The target is a LytTR family DNA-binding domain-containing protein from Weeksellaceae, possibly a single domain of it.

Target sequence: MYDDTIKDIIQKLNPEIFFKINRKFIVNKEAVTEIIKHSSQKVEIKLFPEPEVNAEVFISKMQIAECLNWLNK

Starting nanobody (VHH), numbered sequentially along the chain: DVQLVESGGGLVNPGGSLRLSCAASGRTFSRRAMGWFRQAPGKEREFVVAISSSGSTVDAVSLEGRFTISRDNAKNTVYLQINSLRPEDTAVYYCASFFQRLDGDGIYILGVDYWGQGTLVTVSS

This is the structural model for those sequences.
């Protein structure tokens, strides 16, 4: 039952609510717990629930400005 | 449907403590990551603290020792203990349920899918 609800949400992704931050991650704003600017072209985000432990999560370079603007809305 | 109901808000003196509760409905809800957000007047809602289904915690507010999340899976309840309360902690506190899904192409989809109605905490000055 609970899994079916999550599948329904995924199938109806609203781009005003969800943003694809890179090839691997689609998030709503509330999943972003911290934003770490290493440089103007290297922005890391912390996510919850924590994904697999094998990589830091970065916003795709081409999406940084748009993503940061979306996060502030 | 899943429902989250917060309680425990109220008026408290500076330096005081308060424990908020969030009762959750649902058969597998105790297996979900849960969290607390707050919204002060005129400000955006902000992340406070969260707890995974396994009990690991993260907080976005660098107030070590002041905000502690815990869960009681037998009661389907999540708690927020707030210590050393300050006037700037005045806000509506919301309980939230997180989801995470890894699809077959290796894409993670993350977010909050359920919110409580909120409980008001007012810290007098």
């Amino acid at each position: 039952m609970y899994d079916d609800t999550i599948k329904d949400i995924i199938q109806k992704l609203n781009p005003e609510i969800f943003f694809k931050i890179n090839r691997k991650f689609i998030v709503n704003k509330e999943a972003v717990t911290e934003i770490i600017k290493h440089s103007s072209q290297k922005v890391e985000i912390k996510l919850f629930p924590e994904p697999e432990v094998n990589a830091e999560v970065f916003i795709s370079k081409m999406q940084i400005a748009e993503c940061l603007n979306w996060l502030n809305k | 449907d899943v429902q989250l109901v917060e309680s425990g808000g109220g008026l408290v003196n500076p330096g005081g403590s308060l424990r908020l509760s969030c009762a959750a409905s649902g058969r597998t809800f105790s297996r979900r990551a849960m969290g607390w957000f707050r919204q002060a007047p005129g400000k955006e809602r902000e992340f406070v603290v969260a707890i995974s289904s396994s009990g690991s915690t993260v907080d976005a507010v660098s107030l070590e020792g002041r905000f502690t999340i815990s869960r009681d899976n037998a009661k389907n309840t999540v708690y927020l203990q707030i210590n050393s309360l300050r006037p700037e902690d005045t806000a509506v506190y919301y309980c939230a349920s997180f989801f995470q899904r890894l699809d077959g192409d290796g894409i993670y989809i993350l977010g909050v899918d359920y919110w409580g109605q909120g409980t008001l905490v007012t810290v007098s000055s």

All structures and binding outcomes described here are predictions from modeled interfaces, not measurements.

## Variant 1: position 28

Mutating T to K at position 28, in the binder's CDR1, leaves predicted binding unchanged. Neither side chain makes lasting contact with the target, so the added charge has no evident partner. Binder Y108 loses a hydrogen bond to the backbone of target E52, and binder I109 loses contact with target F18, without apparent cost. The starting design remains the parent.

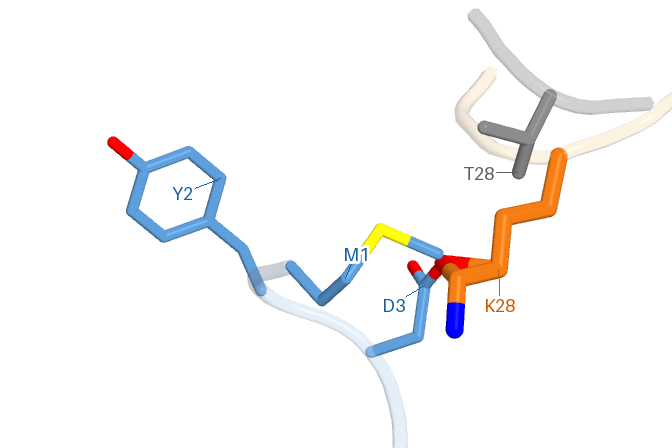
T to K at position 28 with target M1, Y2 and D3; in all close-ups the old side chain is gray, the new one orange and target residues blue. The close-ups each come from a single predicted structure, whose polar contacts are dashed; the text goes by what most predictions agree on, which may be fewer bonds.

## Variant 2: position 52

S to T at position 52, in CDR2, is predicted to be harmless. Serine only grazes target F48, whereas threonine, with its extra methyl group, rests against it. The closer fit brings no net gain, and binder Y108 again loses its hydrogen bond to target E52. The parent is kept.

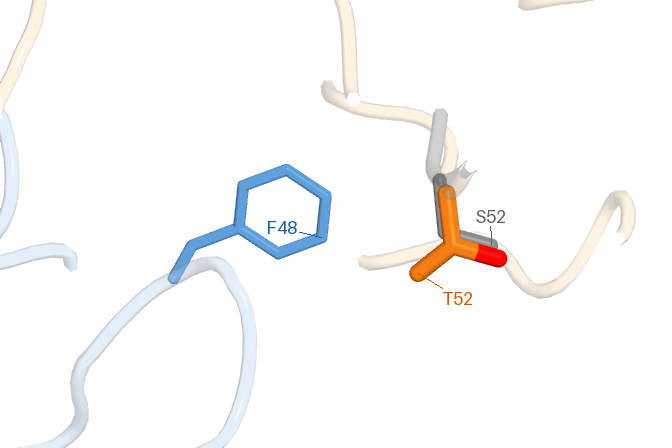
S to T at position 52, beside target F48.

## Variant 3: position 99

With F to M at position 99, in CDR3, computed binding holds level. Methionine takes over the contact with target F18, suggesting that a flexible hydrophobic chain can stand in for the ring. Nearby contacts shift: binder D103 meets target I6, for example, while binder Q100 loses its hydrogen bond to the backbone of target P49. The parent retains F99.

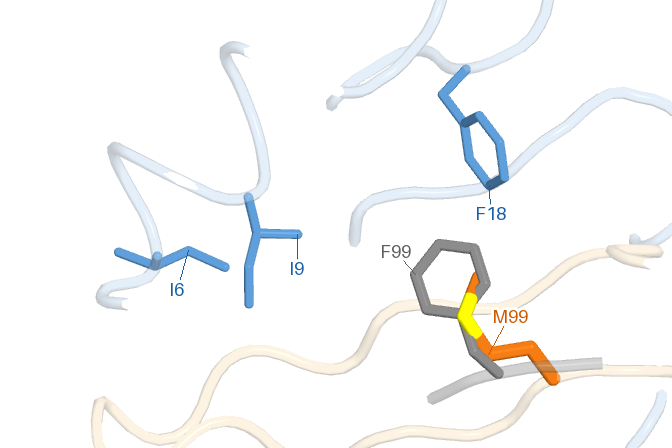
F to M at position 99, with target I6, I9 and F18.

## Variant 4: position 104

G to S at position 104, in CDR3, improves predicted binding. Neither residue holds a contact with the target, so the effect is probably indirect, perhaps through restricting a loop that glycine leaves flexible. Binder R101 gains contact with I9 in a target helix, while binder I109 leaves target F18. This variant becomes the parent.

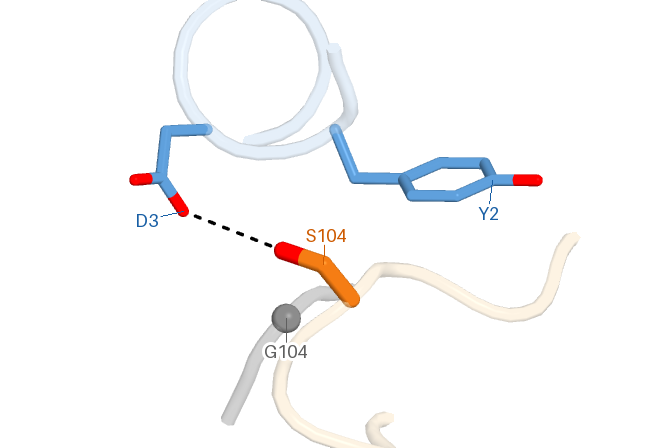
G to S at position 104, with target Y2 and D3.

## Variant 5: position 111

G to H at position 111, in CDR3, is expected to reduce affinity sharply. The parent's glycine lies just within reach of target N28 and A31, between binder L110 and V112, whose backbones both hydrogen-bond to target N28. With histidine, no reliable binding arrangement emerges. A plausible inference is that the backbone runs too close to the target to admit a ring. G111 stays.

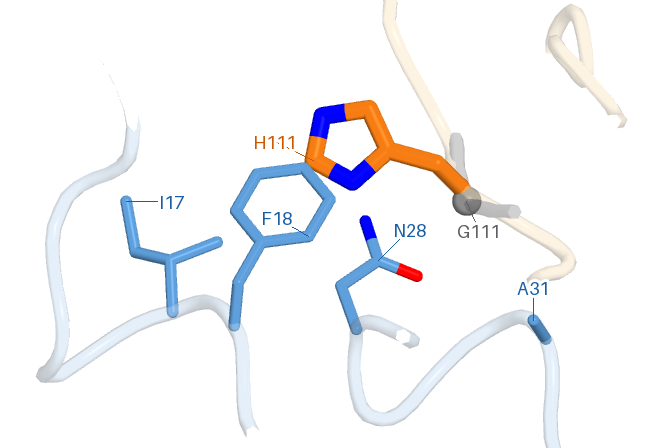
G to H at position 111, overlaid on the parent's pose, with target I17, F18, N28 and A31.

## Variant 6: position 111

Computed binding goes down steeply with G to Y at position 111. Glycine's light touch on target N28 and A31 again gives way to a complex that cannot be modeled with confidence. Tyrosine is larger still than histidine, consistent with a shortage of room. The mutation is discarded.

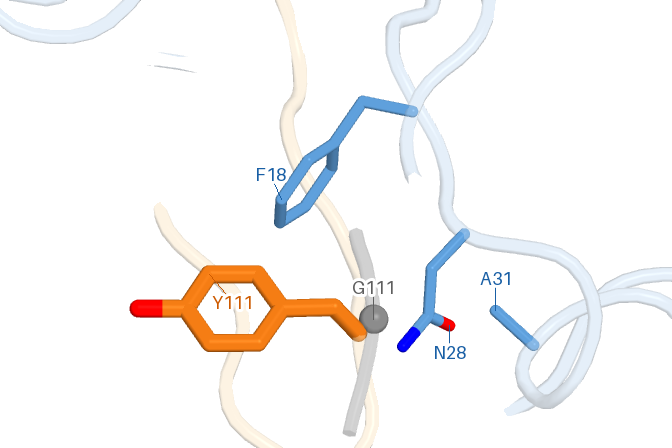
G to Y at position 111, with target F18, N28 and A31.

## Variant 7: position 111

The variant with G to A at position 111 is inferior by the score, though less drastically. Alanine presses against target F18 and N28, and binder I107 and L110 pick up contacts. However, binder F99 loses target F18, and binder Q100 loses its hydrogen bond to target P49. Even a methyl group seems to displace its neighbors, so more contact need not mean a better fit. The parent keeps glycine.

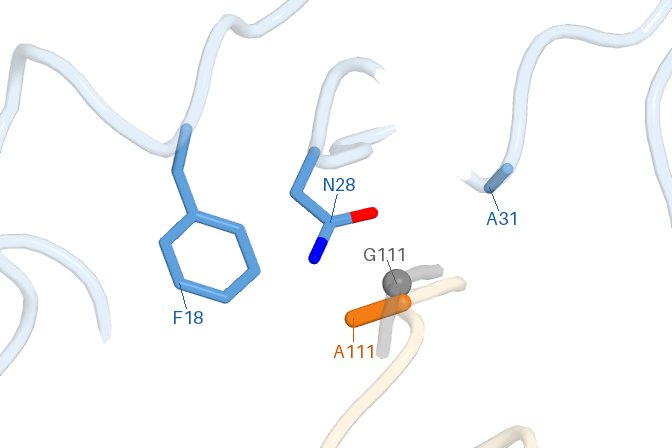
G to A at position 111, with target F18, N28 and A31.

## Variant 8: position 110

L to M at position 110, in CDR3, is expected to enhance affinity. Leucine makes backbone hydrogen bonds with target I26 and N28 and lies against target V27 and L47. Methionine preserves these interactions and also reaches target F25, A31, F48 and P49, while binder Y108 gives up a contact with target V53. The longer, unbranched side chain probably fits this hydrophobic patch more fully. M110 joins S104 in the new parent.

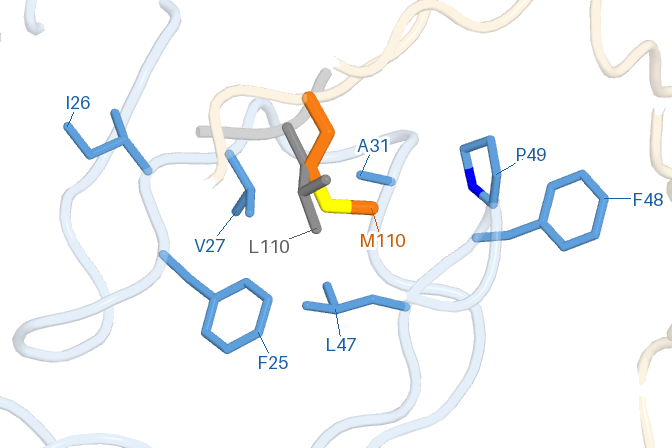
L to M at position 110, with target F25, I26, V27, A31, L47, F48 and P49.

## Variant 9: position 51

Predicted binding is unchanged by I to S at position 51, in CDR2. Both residues merely brush target F48. The interface thus seems to draw little from this side chain, although that says nothing about its role in the nanobody's own fold. The parent retains I51.

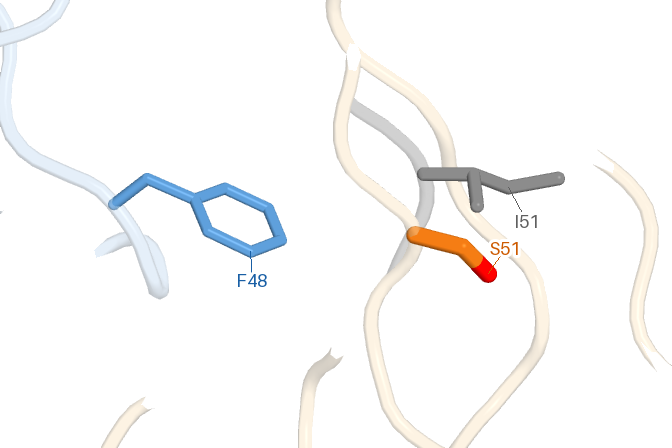
I to S at position 51, beside target F48.

## Variant 10: position 106

G to S at position 106, in CDR3, is predicted to be harmful. Both residues make only glancing contact with target K24, so the contacts do not explain the decline. The loop may need a backbone conformation here that glycine adopts more easily. The substitution that helped at position 104 is rejected at 106.

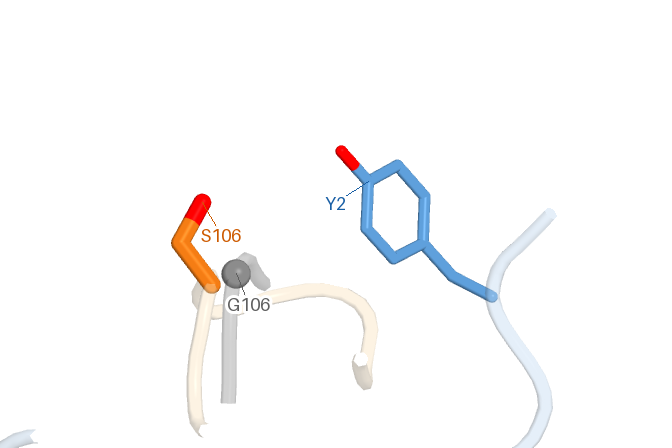
G to S at position 106, with target Y2.

## Variant 11: position 104

S to V at position 104 leaves computed binding about where it was. Valine, like serine, forms no persistent contact with the target. Their equivalence suggests that the earlier gain came from replacing glycine rather than from serine's hydroxyl group. S104 is retained.

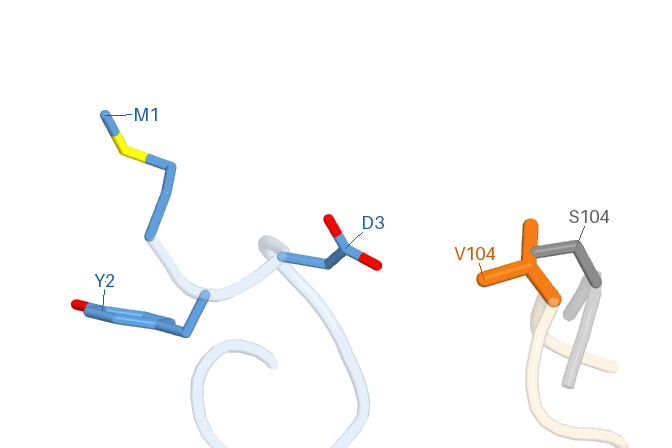
S to V at position 104, with target M1, Y2 and D3.

## Variant 12: position 109

The variant with I to V at position 109, in CDR3, is level with the parent by the score. Valine keeps isoleucine's contact with target I26 and also touches target I6. Either branched hydrophobic residue appears to suit this nonpolar surface, and the parent keeps I109.

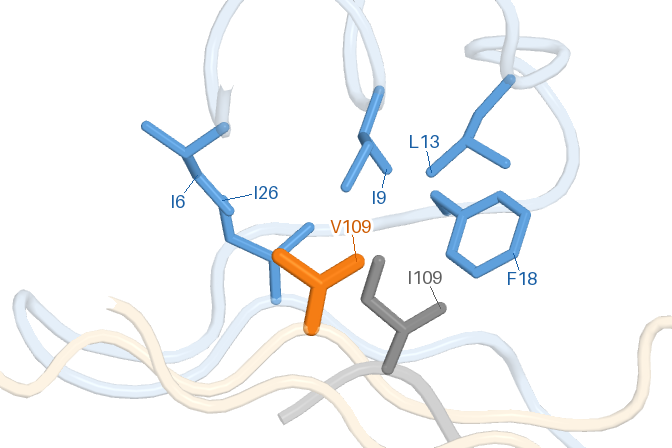
I to V at position 109, with target I6, I9, L13, F18 and I26.

## Variant 13: position 105

D to W at position 105, in CDR3, is expected to have little effect on affinity. Aspartate skims target D3, D4 and K24, whereas tryptophan leans on target T5. Tolerance of so large a change in size and charge suggests an exposed position at the rim of the interface. The mutation is not carried forward.

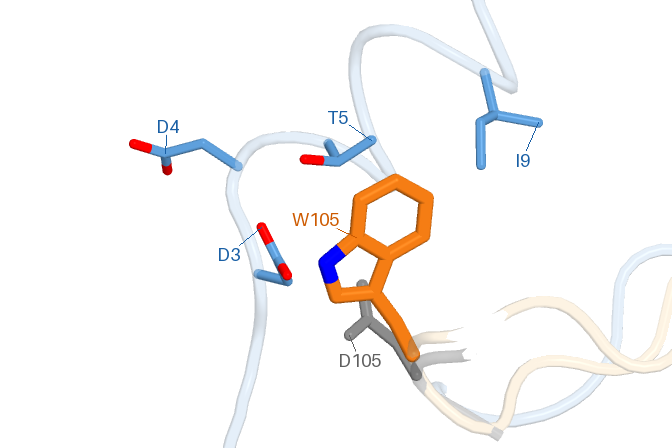
D to W at position 105, with target D3, D4, T5 and I9.

## Variant 14: position 100

Q to N at position 100, in CDR3, greatly reduces predicted binding. Glutamine lies against target P49 and hydrogen-bonds to its backbone. Asparagine has the same amide on a shorter chain and apparently cannot reach, making no stable contact. Binder M110 also loses target V27, A31 and F48. Because variant 3 lost the hydrogen bond without penalty, the damage probably includes this wider loosening. Q100 stays.

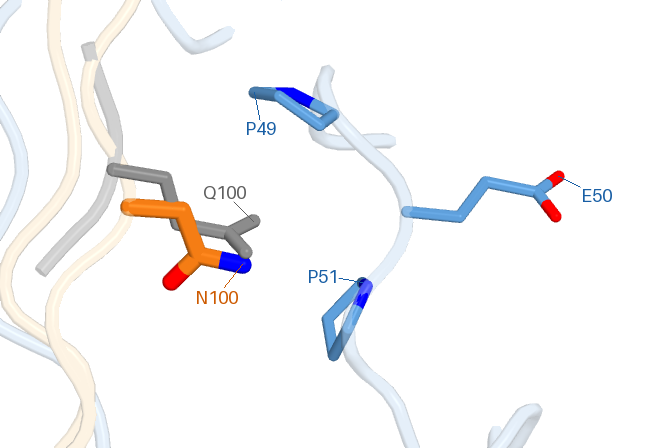
Q to N at position 100, with target P49, E50 and P51.

## Variant 15: position 99

Computed binding goes down with F to I at position 99. Isoleucine fails to maintain the contact with target F18. Binder Q100 loses its hydrogen bond, and binder M110 shifts from target V27 and A31 toward P51. Since methionine was tolerated in an earlier parent, the position seems to need reach, which the shorter, β-branched isoleucine lacks. The parent retains F99.

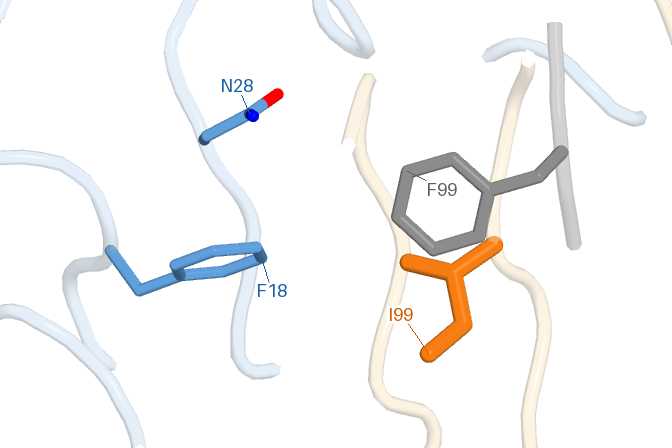
F to I at position 99, with target F18 and N28.

## Variant 16: position 111

G to T at position 111 is predicted to be very harmful. Where glycine sits lightly against target N28 and A31, threonine yields no trustworthy model of the complex. Alanine is already unfavorable, and each larger residue tested is much more so, supporting the inference that there is little room for a side chain. Glycine remains.

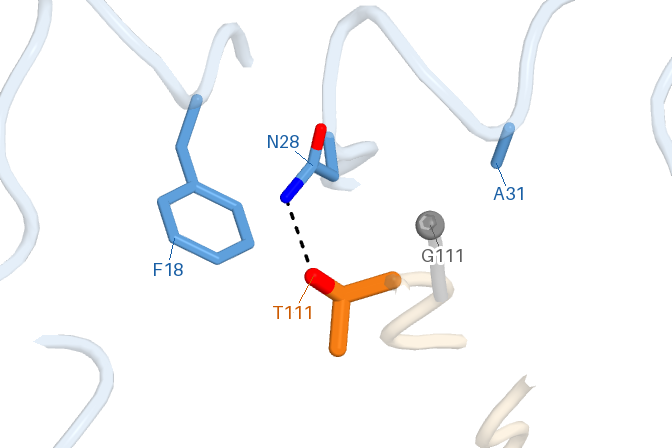
G to T at position 111, with target F18, N28 and A31.

## Variant 17: position 100

With Q to H at position 100, the variant is far inferior by the score. Histidine only grazes target P49 and lacks glutamine's hydrogen bond, while binder M110 loses target F48 and P49. As with asparagine, polarity alone is insufficient, and glutamine's length and flexibility probably matter. The parent is unchanged.

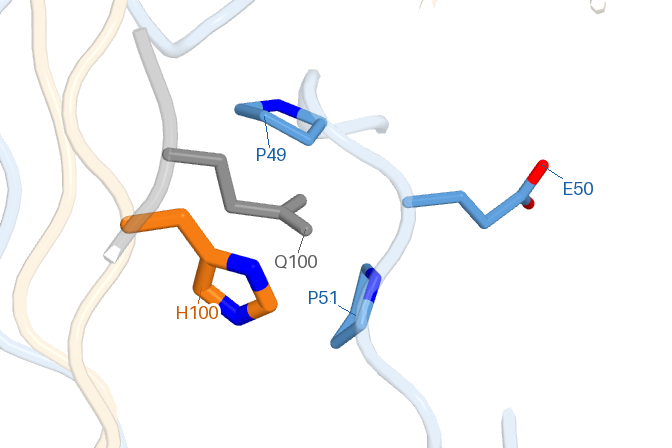
Q to H at position 100, with target P49, E50 and P51.

## Variant 18: position 98

F to Y at position 98, in CDR3, raises computed binding. Both rings sit against target F48 and P49, a surface well suited to aromatic side chains. The added hydroxyl forms no identified hydrogen bond to the target, and binder M110 loses contact with target F48, so the contacts leave the gain unexplained. Y98 is carried into the new parent.

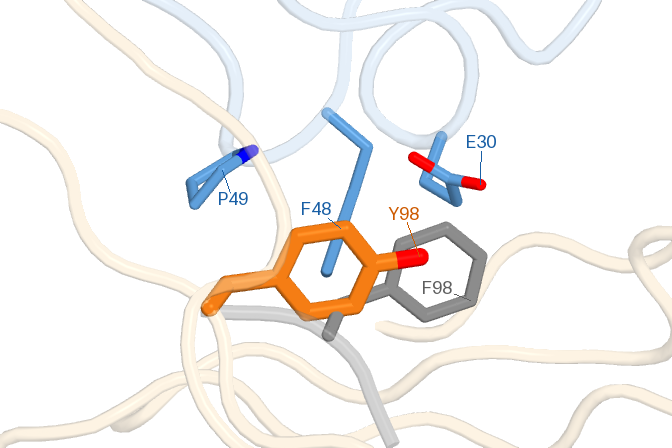
F to Y at position 98, with target E30, F48 and P49.

## Variant 19: position 107

I to V at position 107, in CDR3, is predicted to be neutral. Valine preserves the contact with target I26 and adds one with target K24, so the smaller hydrophobic side chain appears sufficient but no better. The parent retains I107.

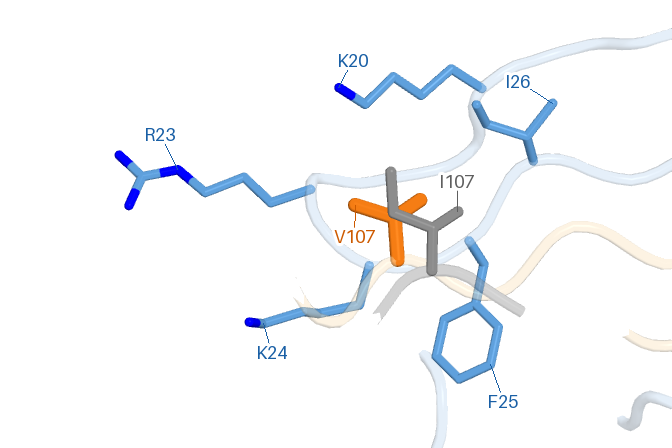
I to V at position 107, with target K20, R23, K24, F25 and I26.

## The resulting design

The best design is variant 18, which combines F to Y at position 98, G to S at position 104 and L to M at position 110. Its predicted binding is much better than that of the starting nanobody, and its interface is modeled with moderate confidence.

Final sequence: DVQLVESGGGLVNPGGSLRLSCAASGRTFSRRAMGWFRQAPGKEREFVVAISSSGSTVDAVSLEGRFTISRDNAKNTVYLQINSLRPEDTAVYYCASYFQRLDSDGIYIMGVDYWGQGTLVTVSS

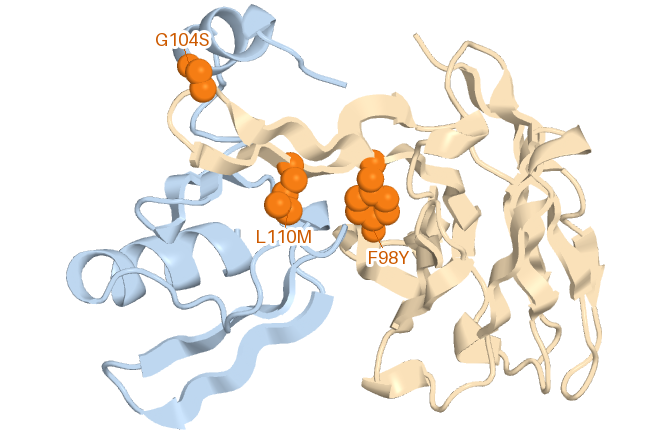
The whole final complex, with the target pale blue, the binder pale orange and side chains that differ from the start as orange spheres.

## What the predictions favor

The predictions favor a CDR3 that runs along the target strand around I26, with binder Y108, M110 and V112 making backbone hydrogen bonds to target K24, I26 and N28. Hydrophobic side chains flank this pairing. Binder Y108 covers target F25 and P51, isoleucine or valine at binder positions 107 and 109 covers target I26, and methionine is preferred to leucine at 110, against target F25, V27, A31 and L47.

At the target loop bearing F48 and P49, the models favor tyrosine over phenylalanine at binder position 98 and glutamine at 100, with binder A33, A50 and V58 also in contact. Target F18 is best met by a long hydrophobic residue at binder position 99, either phenylalanine or methionine. Binder framework residues F37 and W115 rest against target E30, and binder F47 against target T33, though none of these was varied.

Glycine is favored at binder positions 106 and 111, whereas serine or valine is preferred at 104. Binder positions 28, 51, 52 and 105 tolerate the changes tested but offer no predicted gain. The mutations to avoid, by these predictions, are serine at 106, isoleucine at 99 and, above all, asparagine or histidine at 100 and added bulk at 111.